User: The target is a DUF6318 domain-containing protein from Actinomyces.

Target sequence: MDEQTPEGAIATAEYLLSLIPYISATGDLSLWQEHTEDSGCVFCQSVTDNTNSLHAQGGWEEIWNTNVTQSGYADPEQGYHYSRVDLVFDHDAVYRYDGSGSDPQVYEAQTQKMMTFALIYRDGQWLLGEAEVYEEDQ

Starting minibinder: NKYVRRIKAYLRMLSSTYLEEKVRKWLLKQAEEYLKKLEKEVEETGDEELKKELEKLRKIYEEFKKASQ

The two are predicted to dock like this:
Amino acid sequence: MDEQTPEGAIATAEYLLSLIPYISATGDLSLWQEHTEDSGCVFCQSVTDNTNSLHAQGGWEEIWNTNVTQSGYADPEQGYHYSRVDLVFDHDAVYRYDGSGSDPQVYEAQTQKMMTFALIYRDGQWLLGEAEVYEEDQ
Amino acid sequence: NKYVRRIKAYLRMLSSTYLEEKVRKWLLKQAEEYLKKLEKEVEETGDEELKKELEKLRKIYEEFKKASQ
């Protein structure tokens, strides 16, 4: 994970992906923020805002799992400083409680979901600069 | 167009500098499946702009497929 290699970048993206259920379940952003740039990441801001909003109203998600099935790494494109990691993954159903005492909102399990991560190696670790989720049906 | 978006995502991943062969094969298969879906939509709608996009994506796909042989 801490190596400046394609494998290290892939491992970082996989770790970041695994943190999303933890963040939503606990409201604890500290591990996520250790691996993200301080500013400029729209995805990171969305994660922070959604997590804080949910937990401020007493909501949470049950822990859910991801399973990465495909991965790829690309060196930075000309004119850019970020490497790209693409992950294809499955995840199980998400049970989201809004804090009202009502039954959870259920988001169905997904297969072959895609995410792309823009990563930069700085001070001995990979940091997330941006991410994007691709959906088959928008 | 949702098929165009998905095909572009697979082709972008095919342009990776580090990619295992089994992943490359999977990507080529997925791209071909979505190209077939796009071809059907073009045929059914007669959309000329979508047809031009299909032709461009098909050409890029064939280049990756040929390079993997």
């Amino acid at each position: 994970m801490d190596e400046q290699t394609p494998e290290g970048a892939i491992a970082t993206a996989e770790y970041l992906l695994s943190l999303i259920p933890y963040i939503s379940a606990t409201g604890d952003l500290s591990l996520w923020q250790e691996h993200t740039e301080d500013s400029g990441c729209v995805f990171c801001q969305s994660v922070t805002d959604n997590t804080n909003s949910l937990h401020a109203q007493g909501g949470w998600e049950e822990i859910w799992n991801t399973n990465v099935t495909q991965s790829g790494y690309a060196d930075p494109e000309q004119g850019y400083h970020y490497s790209r990691v693409d992950l294809v993954f499955d995840h199980d159903a998400v049970y989201r409680y809004d804090g009202s005492g009502s039954d959870p909102q259920v988001y169905e399990a997904q297969t072959q979901k895609m995410m792309t991560f823009a990563l930069i190696y700085r001070d001995g670790q990979w940091l997330l600069g941006e991410a994007e989720v691709y959906e088959e049906d928008q | 167009n949702k098929y165009v978006r998905r095909i572009k995502a697979y082709l972008r991943m095919l342009s990776s500098t580090y990619l295992e062969e089994k992943v490359r094969k999977w990507l080529l298969k997925q791209a071909e499946e979505y190209l077939k879906k796009l071809e059907k939509e073009v045929e059914e709608t007669g959309d000329e702009e979508l047809k031009k996009e299909l032709e461009k994506l098909r050409k890029i796909y064939e280049e990756f497929k040929k390079a993997s042989q």

All structures and outcomes here are computed predictions, and none has been tested experimentally.

If the binder carried Arg6Tyr, would its binding to the target get stronger?

Reply: No, it is predicted to weaken sharply. In the parent, meaning the best design so far, Arg6 on the first helix hydrogen-bonds to the target's Gln112 backbone and packs against Glu136. The mutant cannot be placed reliably on the target. A rigid, neutral ring probably lacks the reach and charge that suit arginine to this acidic patch.

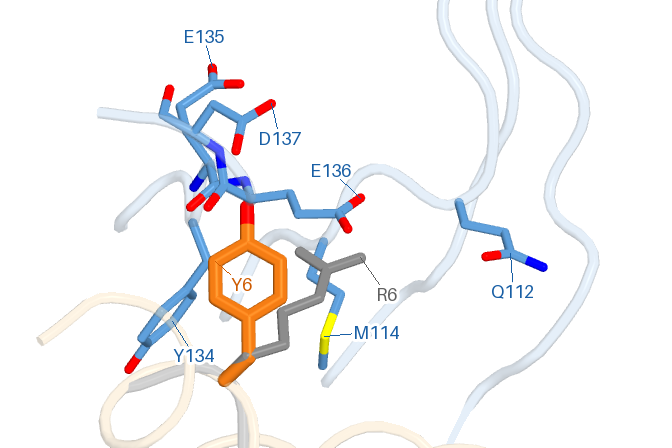
Arg6Tyr overlaid on the parent's pose near Gln112, Met114 and Glu136, with the old side chain gray, the new one orange and target residues blue. Here and below, any dashes link polar atoms that lie close in one sampled model; some don't hold up in repeat predictions, and the text doesn't count them.

User: How does the Tyr18Leu mutant bind compared with the parent?

Reply: Much more weakly, according to the prediction. Tyr18, in the loop between the binder's first two helices, packs against the target's Pro6, Ile10 and Tyr73. It also hydrogen-bonds to Glu7 and pairs backbone to backbone with Tyr73. No dependable binding mode emerges with leucine, which may be too short to cover this surface and has no hydroxyl.

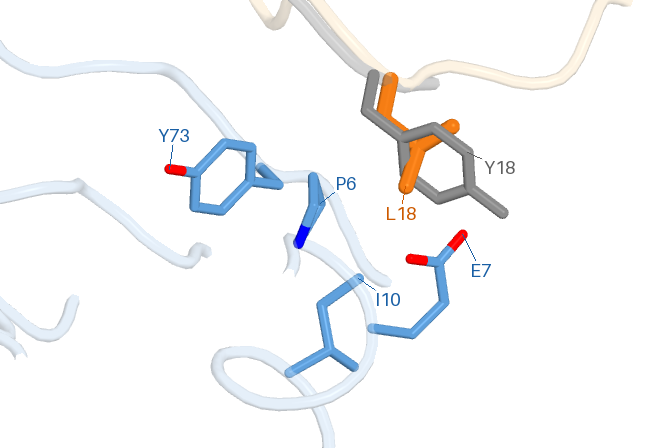
Tyr18Leu with the target's Pro6, Glu7, Ile10 and Tyr73.

User: Hypothetically, would Ala9Met make this binder worse or better?

Reply: Neither, in the model, so the parent keeps alanine. Both side chains pack from the first helix against the target's Met114 and Tyr134, and the mutant adds a contact between the binder's Arg12 and the target's Thr116. There seems to be room for a longer side chain, but little reward for it.

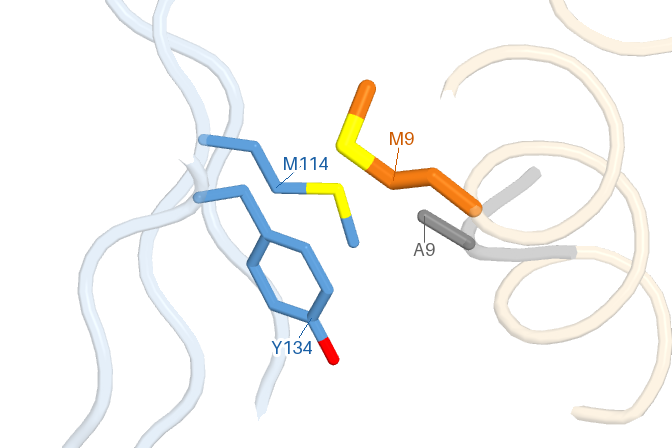
Ala9Met with the target's Met114 and Tyr134.

User: What's the effect of Thr17Ser on binding?

Reply: Negative, and the predicted loss is large. Thr17 in the binder's loop pairs its backbone with the target's Tyr73, hydrogen-bonds to the backbones of Tyr73 and Asp75, and packs on Ala74 and Asp75. Serine keeps the hydroxyl, yet the mutant's position on the target becomes uncertain. Threonine's methyl group may supply packing and help hold the loop in shape.

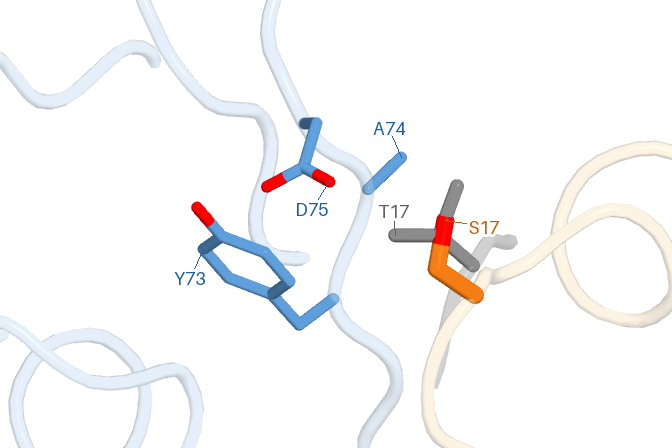
Thr17Ser with the target's Tyr73, Ala74 and Asp75.

User: Would Tyr18Phe strengthen binding?

Reply: No, it is expected to weaken it, though less than leucine does. Phenylalanine retains a ring that could lie against the target's Pro6, Ile10 and Tyr73, but it has no hydroxyl to offer Glu7, and the modelled complex is again unreliable. Together, the two replacements suggest that ring and hydroxyl both contribute.

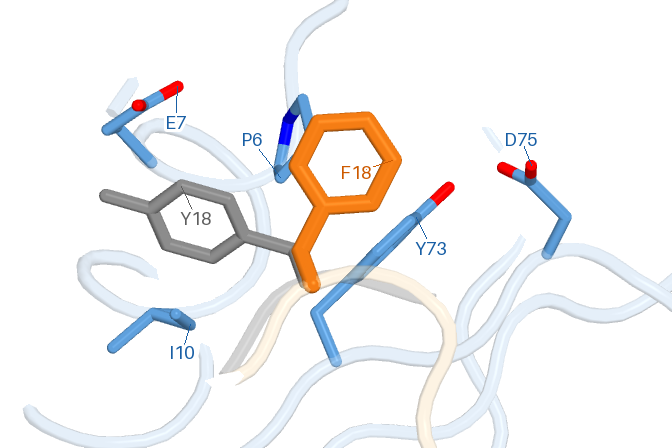
Tyr18Phe with the target's Pro6, Glu7, Ile10 and Tyr73.

User: How does Ser15Gly/Tyr34Ile compare with the parent?

Reply: Its predicted binding is far weaker, with no clear placement on the target. In the parent, Ser15 at the end of the first helix only grazes the target's Arg84, and Tyr34 on the second helix just brushes Glu136. Such light contacts do not explain the loss. Glycine might loosen the helix, or isoleucine might disturb the fold, but their effects cannot be separated.

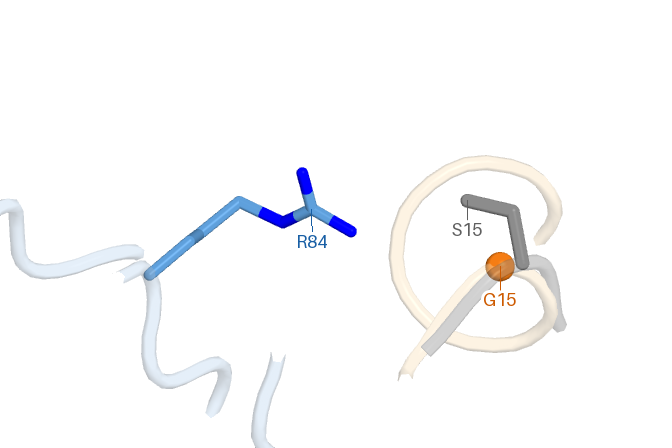
Ser15Gly with the target's Arg84.

User: Would Trp26Tyr make the binder worse or better?

Reply: Much worse, the model suggests. Trp26 on the second helix rests against the target's Gln70, Val88 and Gln112, whereas the mutant finds no convincing fit. Tyrosine is also aromatic, but its single ring probably cannot span these residues as the broader indole does.

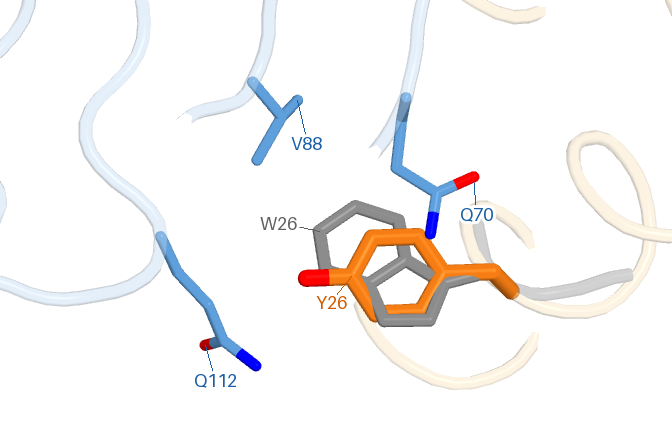
Trp26Tyr overlaid on the parent's pose, with the target's Gln70, Val88 and Gln112.

User: What does Tyr10Leu do to binding?

Reply: Its predicted effect is positive, and this mutant becomes the parent. Leucine packs from the first helix against the target's Met114, as tyrosine does. Elsewhere, the binder's Arg6 gains contact with Met114, while its Arg5 loses contact with the target's Gln138. The smaller, nonpolar leucine may fit the methionine better and let the helix settle against it.

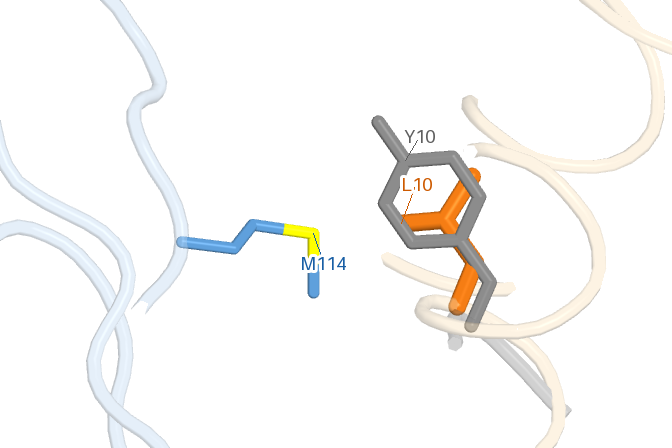
Tyr10Leu with the target's Met114.

User: If the binder carried Val23Arg, would it bind more strongly?

Reply: No, its computed binding falls steeply. Val23 on the second helix packs against Gln70, on one of the target's strands. With arginine, the model cannot settle on a bound arrangement. A long, charged side chain is probably hard to accommodate where a compact one sits close to the strand.

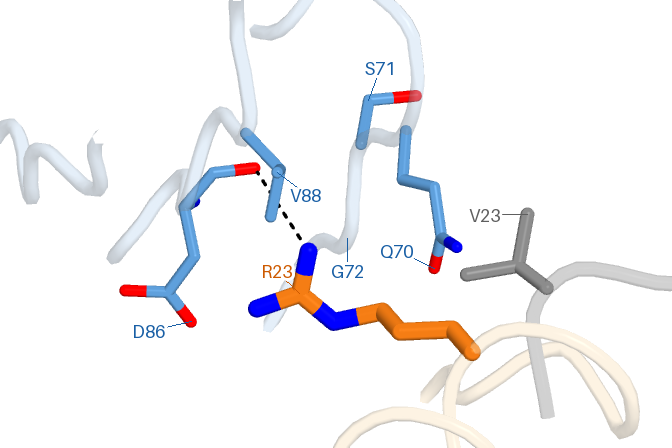
Val23Arg with the target's Gln70, Ser71, Gly72, Asp86 and Val88.

User: How does the Trp26Leu mutant bind relative to the parent?

Reply: It is predicted to bind far more weakly. Tryptophan covers the target's Gln70, Val88 and Gln112, and leucine, like tyrosine, yields no trustworthy complex. Neither a smaller aromatic nor an aliphatic side chain substitutes, which points to a need for a large, flat surface.

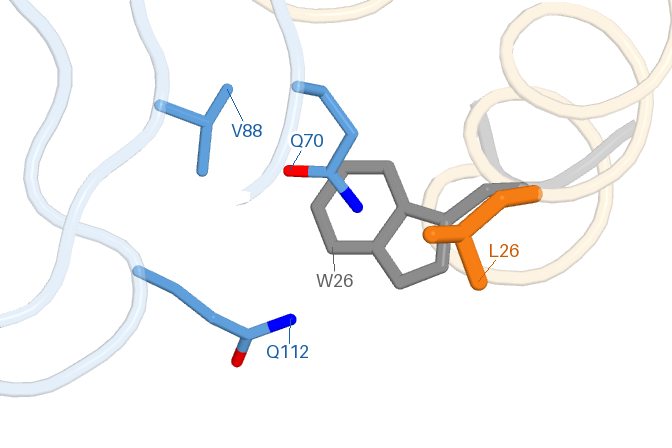
Trp26Leu with the target's Gln70, Val88 and Gln112.

User: Hypothetically, is the binder worse or better with Ser15Glu/Thr17Gly?

Reply: Far worse in the prediction, and how it would sit on the target is unclear. In the current parent, Ser15 hydrogen-bonds to the target's Arg84, while Thr17 holds the stretch from Tyr73 to Asp75. Glutamate could in principle pair with Arg84, but glycine removes threonine's whole side chain and makes the loop more flexible. The Thr17Ser result makes glycine a plausible cause, although neither replacement is tried alone.

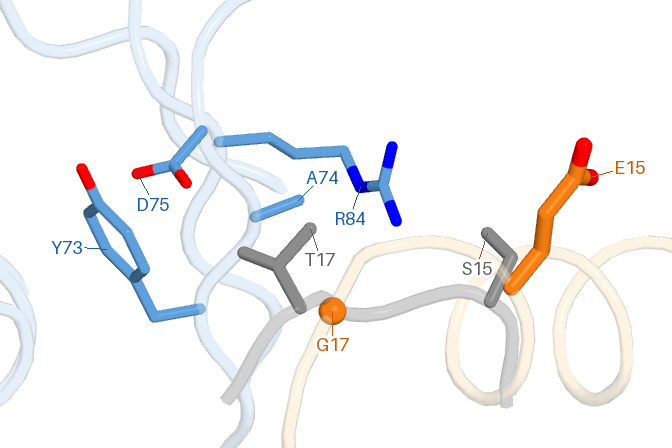
Ser15Glu/Thr17Gly overlaid on the parent's pose, with the target's Tyr73, Ala74, Asp75 and Arg84.

User: What's the effect of Ser16Ala/Glu41Phe?

Reply: Positive, as modelled, so both replacements pass into the parent. Ser16 in the binder's loop lightly touches the target's Gly72, Tyr73, Ala74, Arg84 and Asp86, and alanine still skims Tyr73, Ala74 and Arg84. Position 41 on the second helix has no consistent target contact before or after. The binder's Met13 gains packing on the target's Met114, a contact also seen in the starting design. These small shifts do not clearly explain the gain, and neither replacement can be credited alone.

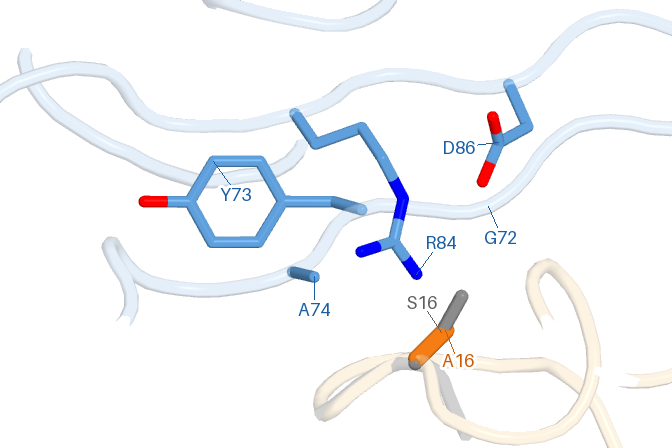
Ser16Ala with the target's Gly72, Tyr73, Ala74, Arg84 and Asp86.

User: Would binding get stronger with Met13Tyr?

Reply: No, it is expected to become much weaker. Met13 reaches from the first helix onto the target's strands, packing against Gln70, Ser71, Asp86, Val88 and Met114. The tyrosine mutant has no well-defined place on the target. Flexible methionine can probably mold itself to this site in a way that a bulky, rigid ring cannot.

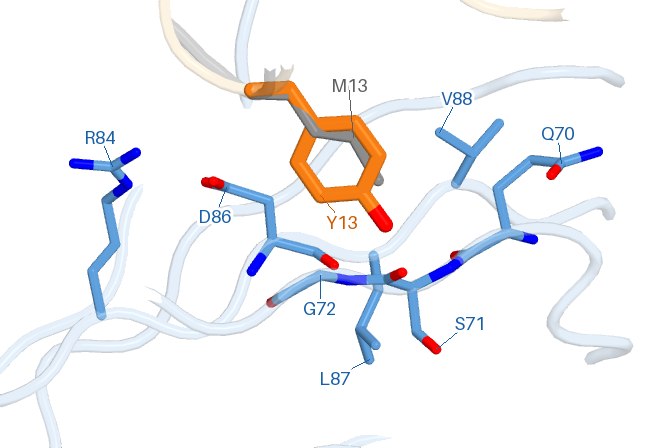
Met13Tyr overlaid on the parent's pose, with the target's Gln70, Ser71, Asp86 and Val88.

User: How does Leu10Val bind compared with the parent?

Reply: Much more weakly, by prediction. Valine still packs against the target's Met114, so the contacts alone do not account for the drop. It is shorter than either leucine or tyrosine and less favorable in a helix, so it may fill the space poorly or unsettle the binder's first helix.

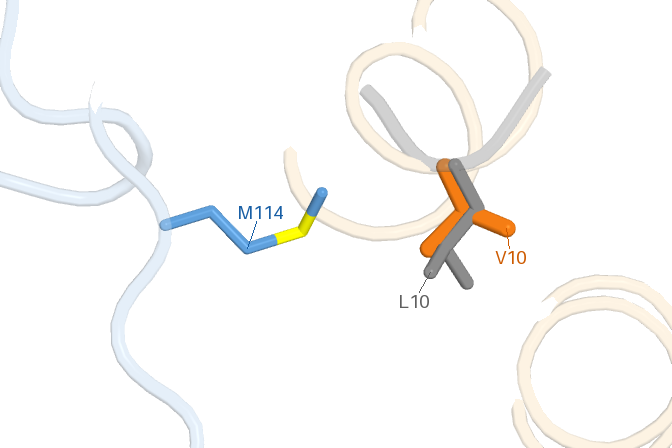
Leu10Val with the target's Met114.

User: Would Val23Thr leave the binder worse or better?

Reply: Better, according to the model, and the replacement is carried forward. Threonine keeps valine's packing against the target's Gln70 and adds a hydrogen bond to it. The binder's Arg6 also gains a salt bridge with the target's Glu136. Unlike arginine, threonine nearly matches valine in shape, which probably lets it offer a polar group without crowding the strand.

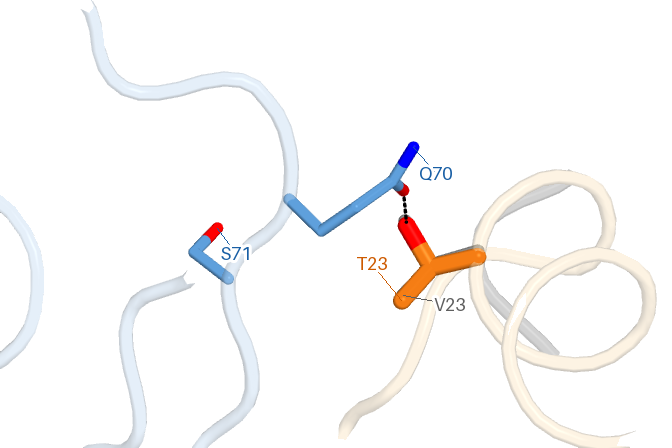
Val23Thr with the target's Gln70 and Ser71.

User: And the effect of Arg5His?

Reply: Neutral in the prediction, so the parent keeps arginine. Arg5, near the start of the first helix, makes only glancing contact with the target's Glu135 and Asp137, while histidine packs against Glu135. Despite these acidic neighbors, a full positive charge seems to matter little at this edge of the interface.

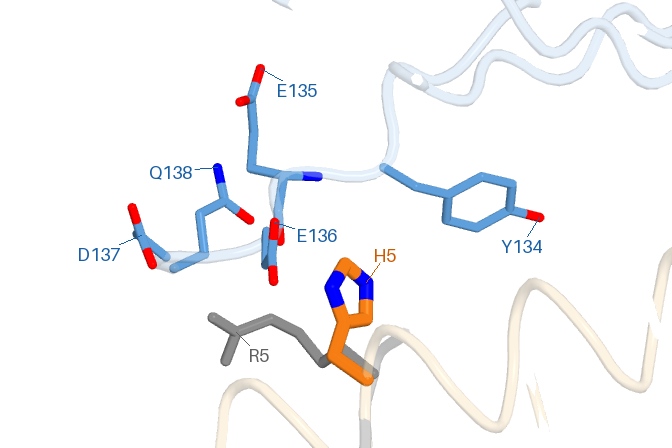
Arg5His with the target's residues from Tyr134 to Gln138.

User: Which design is best overall, and what does this target want from a binder?

Reply: The best carries Tyr10Leu/Ser16Ala/Val23Thr/Glu41Phe. It is predicted to bind far better than the starting design, with a confidently modelled interface.

Its sequence is: NKYVRRIKALLRMLSATYLEEKTRKWLLKQAEEYLKKLEKFVEETGDEELKKELEKLRKIYEEFKKASQ

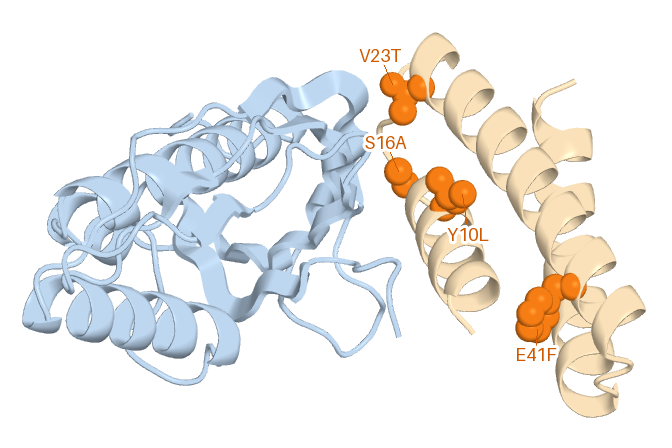
The final complex, with the target pale blue, the binder pale orange and side chains that differ from the start shown as orange spheres.

On the binder's first helix, the predictions favor arginine at position 6, reaching the target's Gln112 backbone and Glu136, leucine at 10 against Met114, and flexible methionine at 13 across the strands. In the loop, they favor threonine at 17 and tyrosine at 18, both paired with the backbone of the target's Tyr73. Tyr18 also packs on Pro6, though its earlier hydrogen bond to Glu7 is not among the final contacts.

On the second helix, they favor compact, polar threonine at 23 beside the target's Gln70, and broad tryptophan at 26 over Gln70, Val88 and Gln112. The binder's Ala16 and Phe41 are supported only as a pair, while positions 5 and 9 tolerate the replacements tried.

The predictions argue against tyrosine at 6 or 13, valine at 10, arginine at 23, and smaller side chains at 17, 18 or 26, where even conservative replacements weaken modelled binding.